The target is the flagellar protein FliL from Oleomonas cavernae, or possibly one domain of it. Its site combines the exposed edge of a C-terminal β-strand with the face of a neighboring helix, and the starting design is an 86-residue minibinder that lays a strand along that edge. All structures and outcomes here come from computation, and none has been measured in an experiment.

Target sequence: MGMLDSLLGASSEEEAHAAAEAEAAQHAPDPVFYDLPDMLVNLQTTGTRAAYLKIKLALQFSDPAVTPVLQKLQPRLVDSFQIYLRELRLSDLEGSAGVMRLKEELLARANQLMAPAVIDDVLFKEMLVQ

Starting design: SAEEFARRIEELLRRLVAKYPLAQIALIKLGGKLRYFIINKNKELIMVDVDPENEIIILSDAENPEGEEVSEEELEEAVERFLEER

The predicted pose of the binder on its target:
Amino acid sequence: MGMLDSLLGASSEEEAHAAAEAEAAQHAPDPVFYDLPDMLVNLQTTGTRAAYLKIKLALQFSDPAVTPVLQKLQPRLVDSFQIYLRELRLSDLEGSAGVMRLKEELLARANQLMAPAVIDDVLFKEMLVQ
Amino acid sequence: SAEEFARRIEELLRRLVAKYPLAQIALIKLGGKLRYFIINKNKELIMVDVDPENEIIILSDAENPEGEEVSEEELEEAVERFLEER
């Protein structure tokens, strides 16, 4: 059940639910994005080849008042992310599950630092492992 | 050349991702082959595996984890649909 159902004449119960969702979406604040500085870390490797991670992240949130809090806390957030990223192995990033787990862990760390402010998502704007 | 093929595919995928603010992209280089992870607004993920030496592109997702070989045109259409619709 989505917003399009309200436009297509869904049942009255579905129409009421869909209309509430459509109205909420129409009045929801636009997402706010905050770009973090590029980060470069050396990964833990097995074998002889060095590997590194270059990553550019954006944080997504709803409340624009979070922006000034982020500006103040950015160095601590970046340090927290870099500590975690340095512990990664290349094998942690070779599959879809590992990439999604990385994203979830960064989001959890951001929310731990930023509470009670809420970060909705951490977006990979650029990520390169080589 | 393999380098030109790899660059062309990267430019294609980054162009598509740039059109959608919630789209995400990650690239893992593995022994001369490239693996892209593309994530849409609903946090669904597809993989694009590129073998530049042989000019092969494999598109896969959770429902088809072995993937299918695709042309550059088919890749563009599939990824745009994935980012636009999902």

Each trial makes substitutions in the working design, the best binder up to that point, and is compared with it.

## Trial 1: positions 22 and 30

The substitutions are Leu22 to Arg, in a binder loop resting on target Phe33, and Leu30 to Lys, on the first strand just within reach of target Glu94. Modeling suggests that the binder gains affinity, and both are carried forward.

Arg22 keeps Phe33 and adds target Pro31, Lys30 forms a salt bridge with Glu94, and binder Arg81 now meets target Leu7. A positive charge plausibly suits the acidic neighbor better than leucine does, though neither substitution is tested alone.

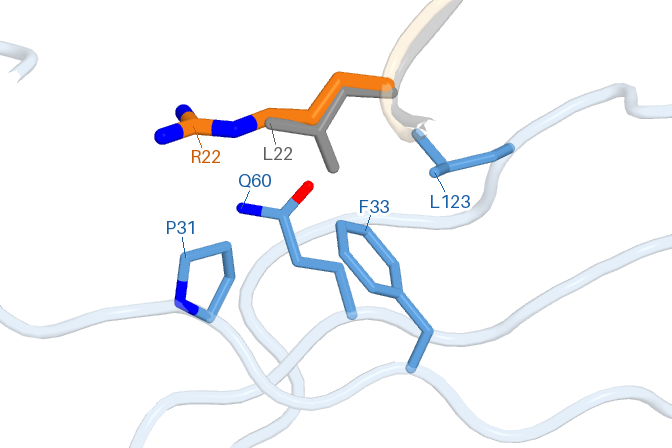
Leu22 to Arg near target Pro31 and Phe33, with the old binder laid onto the new pose, the old side chain gray, the new one orange and target residues blue. Throughout, dashed lines are the polar contacts of just the one model drawn; the text follows the consensus of the predictions, so the two can differ.

## Trial 2: positions 24 and 37

This trial changes Gln24 to Ile and Phe37 to Thr. Gln24, on the first strand, hydrogen bonds to target Lys103 and the Phe124 backbone and lies against Leu123 and Phe124. Phe37, on the second strand, covers target Gly95, Ser96 and Val99. Given both substitutions, the binder is predicted to bind far worse, and they are dropped.

The model finds no reliable placement for this variant. Isoleucine has no side-chain hydrogen bonds to offer and threonine covers much less helix surface, so either could be responsible.

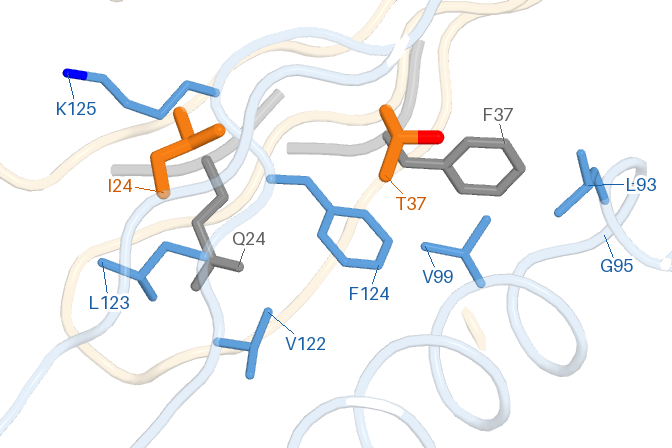
Gln24 to Ile and Phe37 to Thr, with target residues including Gly95, Val99, Leu123 and Phe124.

## Trial 3: positions 25 and 61

Here the binder takes Ile25 to Phe and Asp61 to Glu. Ile25 pairs through its backbone with target Phe124 and Met127, while Asp61, in a loop, touches target Met3 and hydrogen bonds to the Leu4 backbone. The variant is expected to bind less avidly than the working design and is set aside.

Phe25 keeps the strand pairing, and Glu61 moves its hydrogen bond to the Met3 backbone while touching both Met3 and Leu4. Binder Arg14 gains a salt bridge with target Glu126, but binder Ile39 loses target Phe124. That lost packing may matter more, although it cannot be traced to either substitution.

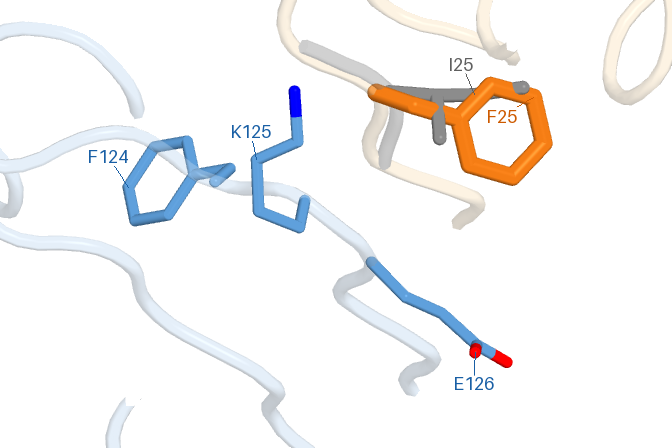
Ile25 to Phe beside target Phe124, Lys125 and Glu126.

## Trial 4: position 82

The substitution is Phe82 to Tyr, where the binder's second helix sits against target Met3 and Leu7. Relative to the working design, it weakens the predicted association, so Phe82 stays.

Tyr82 makes no lasting contact with the target. Binder Glu44 also loses Met3, and binder Leu59 and Asp61 lose contacts with Leu4. The added hydroxyl may fit poorly among the nonpolar side chains of the target's N-terminal helix.

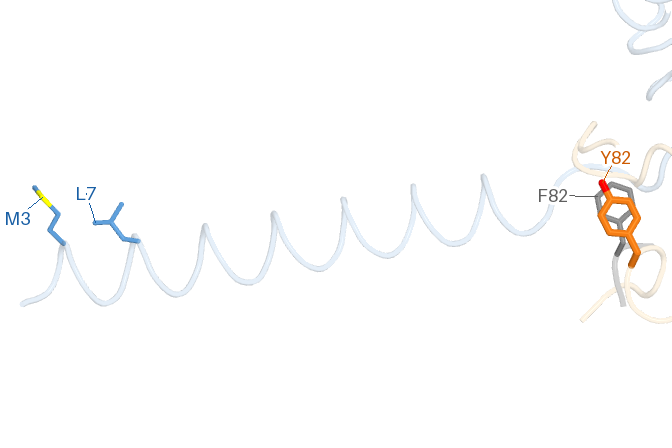
Phe82 to Tyr with target Met3 and Leu7.

## Trial 5: position 86

Arg86 to Asn alters the binder's last residue, which only grazes target Ala22. Modeling suggests that affinity stays about the same, and the working design is unchanged.

Asn86 has no consistent partner. This chain end probably contributes too little for its charge or length to matter.

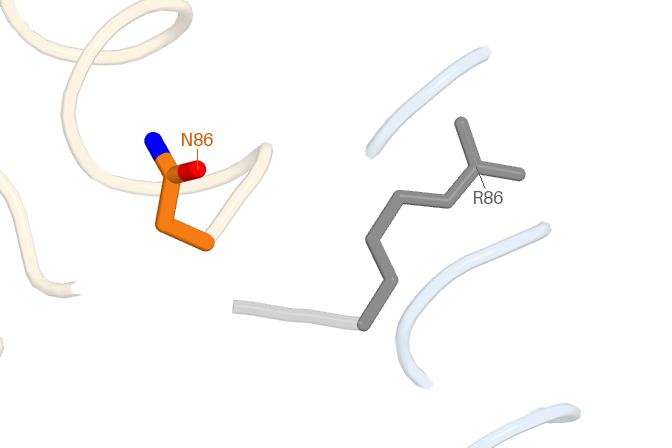
Arg86 to Asn, with the old binder laid onto the new pose and no target residue close enough to draw.

## Trial 6: position 39

Ile39 to Met changes a second-strand residue that packs against Met100 and Lys103 on the target's helix and Phe124 on its strand. With methionine there, the binder will likely bind far worse, and Ile39 is retained.

Met39 still reaches Met100 and Lys103 but loses Phe124. Both side chains are hydrophobic, so shape is the likely difference: compact, branched isoleucine seems to bridge helix and strand in a way that flexible methionine does not.

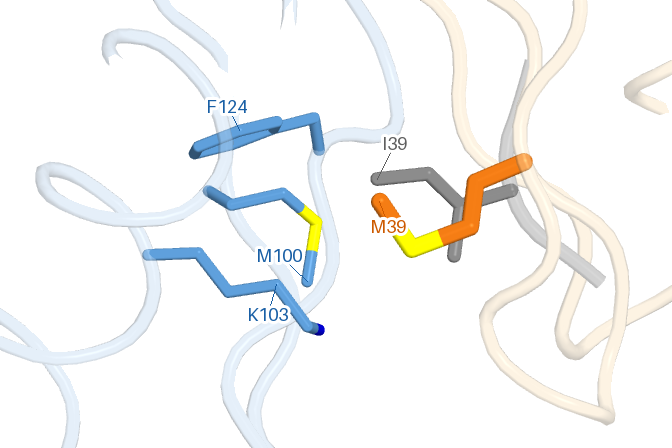
Ile39 to Met among target Met100, Lys103 and Phe124.

## Trial 7: positions 28 and 43

The substitutions are Ile28 to Val, on the first strand against target Val129, and Lys43 to Arg, on the third strand in faint contact with target Met100, Asp120 and Asp121. This variant is predicted to bind more avidly and becomes the working design.

Val28 keeps Val129, while Arg43 forms a salt bridge with Asp121 and a hydrogen bond to the Asp120 backbone. Arginine's broad guanidinium group can serve both partners at once, which makes it the likelier source of the gain, though the pair is not separated.

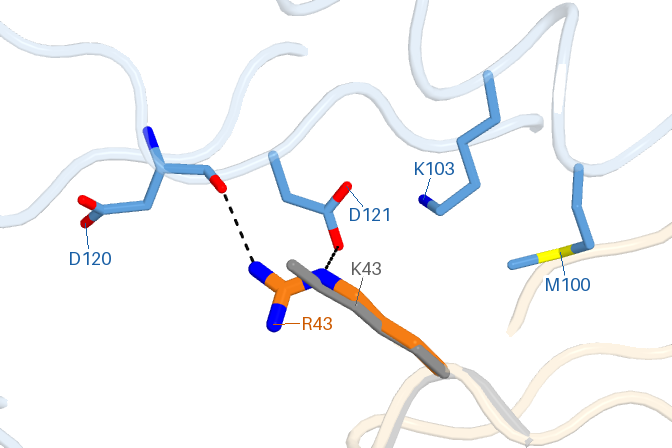
Lys43 to Arg with target Met100, Lys103, Asp120 and Asp121.

## Trial 8: position 59

Leu59 to Ala shortens a fourth-strand side chain that lies against target Leu4 and Leu8. The computed association is essentially unaltered, and the substitution is not adopted.

Ala59 no longer holds a contact, binder Asp61 stops packing against Leu4, and binder Ala78 loses target Leu7. Some packing on the N-terminal helix thus appears dispensable, and the contacts alone do not explain why Tyr82 is tolerated less well.

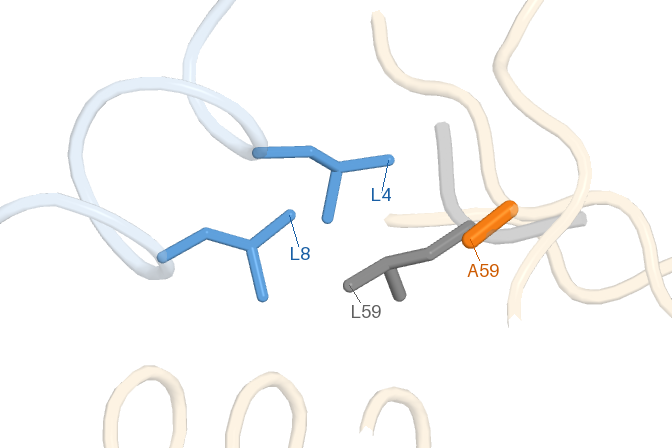
Leu59 to Ala with target Leu4 and Leu8.

## Trial 9: positions 27 and 82

This trial combines Leu27 to Asp with Phe82 to Leu. Leu27 pairs its backbone with target Met127 and Val129 and rests its side chain on Leu128, and Phe82 touches target Met3 and Leu7. Modeling suggests a large loss of affinity, and neither is kept.

No dependable binding mode emerges. Aspartate is a poor strand former and would put a charge beside nonpolar Leu128, but the loss of the ring at position 82 may also contribute.

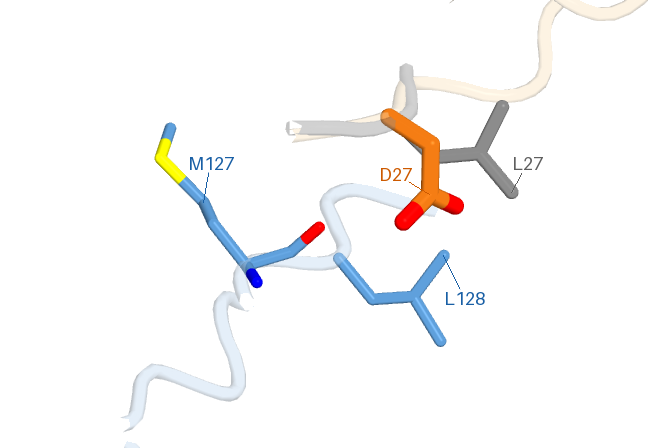
Leu27 to Asp near target Met127 and Leu128, with the variant laid onto the earlier design's pose.

## Trial 10: position 45

Leu45 to Phe enlarges a third-strand residue lying on target Ser96 and Met100. Given this substitution, the binder is expected to bind far worse, so Leu45 remains.

Phe45 keeps both contacts and adds target Val99, but binder Ile39 loses Met100. The ring may crowd a surface that its neighbor already fits well.

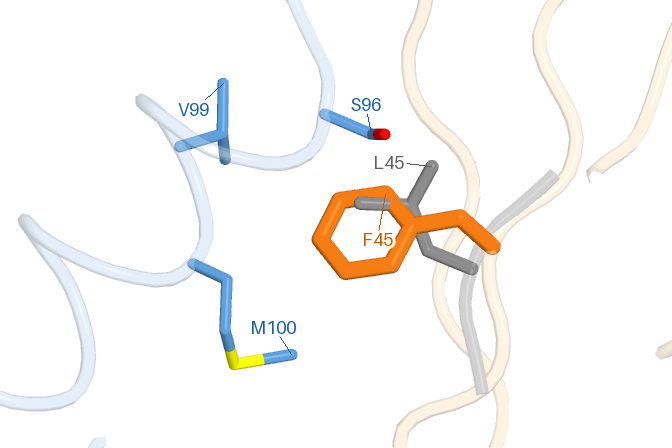
Leu45 to Phe against target Ser96, Val99 and Met100.

## Trial 11: positions 24 and 37

The substitutions are Gln24 to Glu, at the residue contacting target Lys103, Leu123 and Phe124, and Phe37 to Ser, at the ring over target Gly95, Ser96 and Val99. The variant is predicted to bind much less avidly than the working design and is discarded.

The model cannot settle on a complex. Glutamate could pair with Lys103 but cannot donate a hydrogen bond to a backbone carbonyl. As in trial 2, a small polar residue replaces Phe37, which points to the missing ring without isolating it.

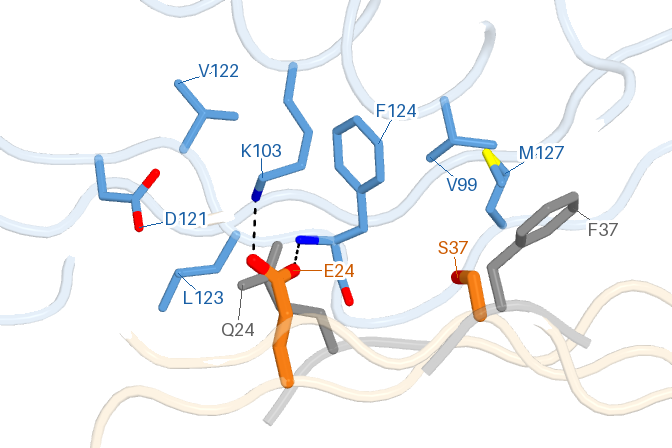
Gln24 to Glu and Phe37 to Ser, with target residues including Val99, Lys103, Leu123 and Phe124.

## Trial 12: positions 27 and 29

Leu27 to Tyr and Lys29 to His both fall on the binder's pairing strand. Both original side chains touch target Leu128, and Lys29 also packs against and hydrogen bonds to target Gln130. Together the substitutions greatly weaken the modeled association, and they are not carried forward.

Backbone pairing survives, and Tyr27 still meets Leu128. His29 touches Gln130 but loses the hydrogen bond to it and the contact with Leu128. Histidine's shorter reach, tyrosine's bulk or both could account for the drop.

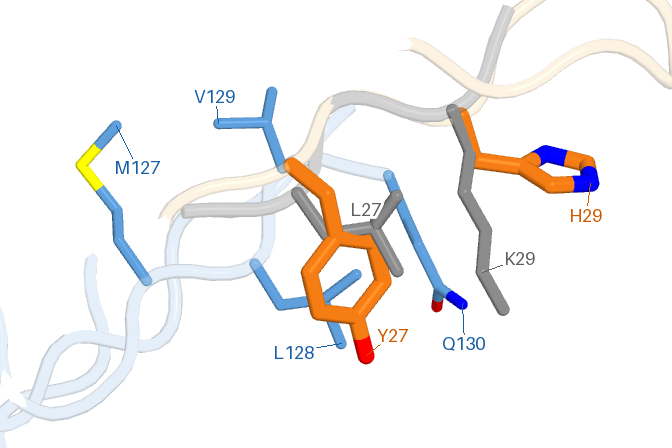
Leu27 to Tyr and Lys29 to His along target Met127, Leu128, Val129 and Gln130.

## Trial 13: positions 43 and 64

Here the binder takes Arg43 to Leu, at the residue bonded to target Asp120 and Asp121, and Asn64 to Ser, in a loop touching target Leu4. Modeling suggests that it loses affinity, and the working design stands.

Ser64 keeps Leu4, whereas Leu43 only brushes target Met100, Lys103 and Asp121. The lost salt bridge and hydrogen bond are the likely cause, in keeping with trial 7.

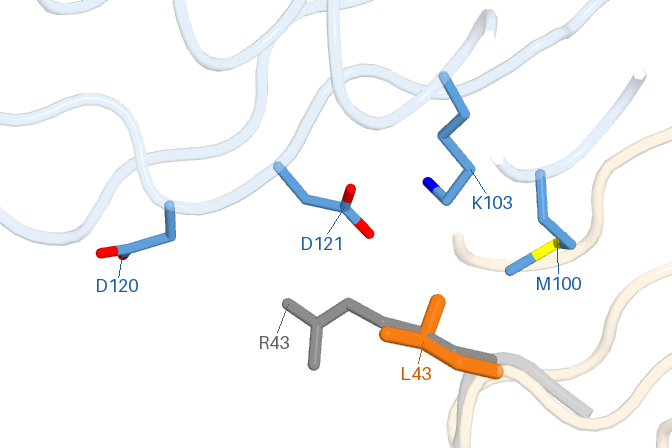
Arg43 to Leu with target Met100, Lys103, Asp120 and Asp121.

## Trial 14: position 67

Gly67 to Glu adds a side chain to a binder loop in marginal contact with target Leu4. The binder will likely bind no differently, and Gly67 is left in place.

Glu67 finds no regular partner on the target and probably faces solvent, where a charge costs little.

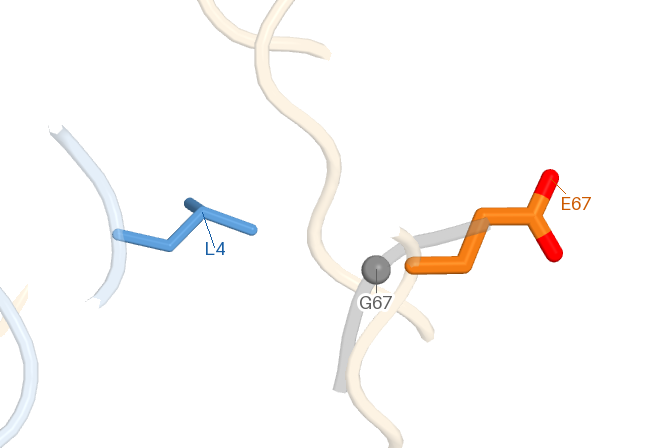
Gly67 to Glu near target Leu4.

## Trial 15: position 24

Gln24 to Ser shortens the side chain that hydrogen bonds to target Lys103 and the Phe124 backbone and packs against Leu123 and Phe124. The variant is expected to bind more avidly and becomes the working design.

Ser24 keeps both interactions with Phe124 and gives up Lys103 and Leu123. Binder Ile39 now packs against Lys103, and binder Arg22 reaches target Gln60. A small hydrogen-bond donor may let its neighbors settle closer. The bond to Lys103 appears unnecessary, so its loss is a poor explanation for trial 2.

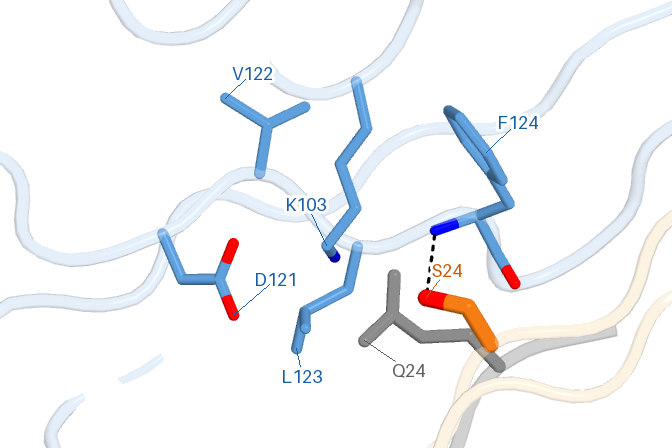
Gln24 to Ser with target residues including Lys103, Leu123 and Phe124.

## Trial 16: positions 27 and 81

The substitutions are Leu27 to Pro, at the residue paired with target Met127 and Val129, and Arg81 to Tyr, where the second helix touches target Leu7 and hydrogen bonds to its backbone. They sharply weaken the predicted association and are dropped.

Pro27 merely rests on Met127, and Tyr81 has no stable contact. The binder shifts: its Val28 trades target Val129 for Leu93, its Phe37 meets Glu94, its Lys29 unpairs from Val129 and its Arg22 leaves Gln60. Proline lacks a backbone NH and probably breaks the strand pairing, although Tyr81 may share the cost.

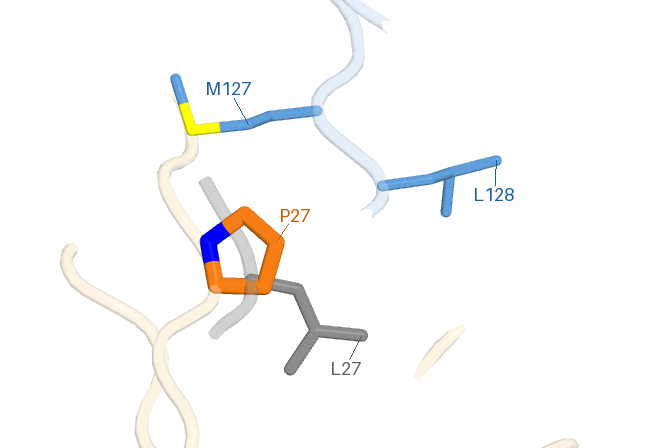
Leu27 to Pro beside target Met127 and Leu128.

## Trial 17: position 23

Ala23 to Leu enlarges a binder loop residue whose backbone hydrogen bonds to target Lys125. Modeling suggests that the binder loses affinity, so Ala23 stays.

Leu23 keeps that bond and adds no contact of its own, while binder Ser24 gains a hydrogen bond to target Lys103 and packing against Leu123. These contacts do not explain the decline.

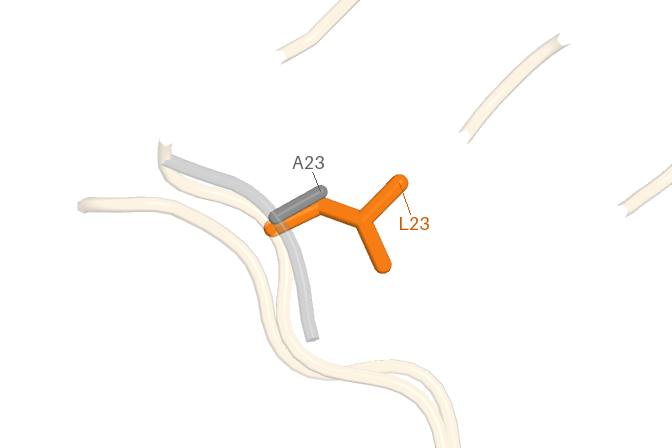
Ala23 to Leu, with no target residue close enough to draw.

## The resulting design

The best design overall is the one from trial 15, carrying Leu22 to Arg, Gln24 to Ser, Ile28 to Val, Leu30 to Lys and Lys43 to Arg. It is predicted to bind far better than the starting design, and its interface is modeled with confidence.

Final design: SAEEFARRIEELLRRLVAKYPRASIALVKKGGKLRYFIINKNRELIMVDVDPENEIIILSDAENPEGEEVSEEELEEAVERFLEER

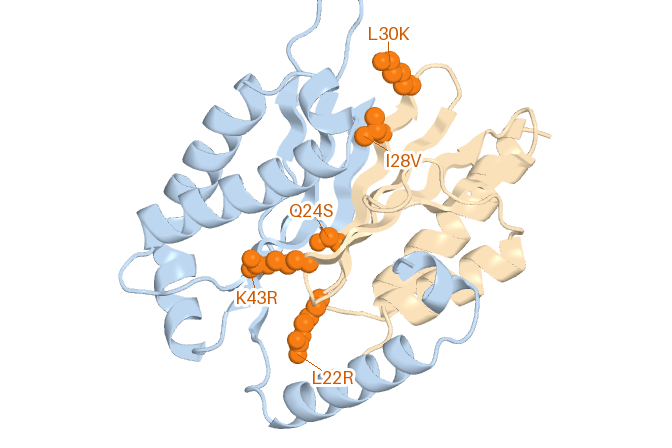
The whole final complex, with the target pale blue, the binder pale orange and the side chains that differ from the start as orange spheres.

## What the target wants from a binder

The predictions favor an unbroken strand, binder residues 24 to 29, paired with the target edge from Phe124 to Val129. Small, polar Ser24 suits its start, and Leu27 and Lys29 supply aliphatic packing against target Leu128. Every variant replacing Leu27, whether with aspartate, tyrosine or proline, scores far worse in the modeling, though each carries a second substitution.

Over the target helix from Gly95 to Lys103, the predictions favor closely fitted hydrophobic side chains: aromatic Phe37, branched Ile39 and medium-sized Leu45. Methionine at 39 and phenylalanine at 45 are best avoided, and probably small polar residues at 37 as well. Around this core, the favored designs place binder Lys30 by target Glu94, Arg43 by Asp121 and Arg22 over Phe33.

Toward the target's N-terminal helix, phenylalanine is preferred to tyrosine at binder position 82, and in the loop before the pairing strand, alanine is preferred to leucine at 23. The substitutions tried at 59, 67 and 86 make little predicted difference.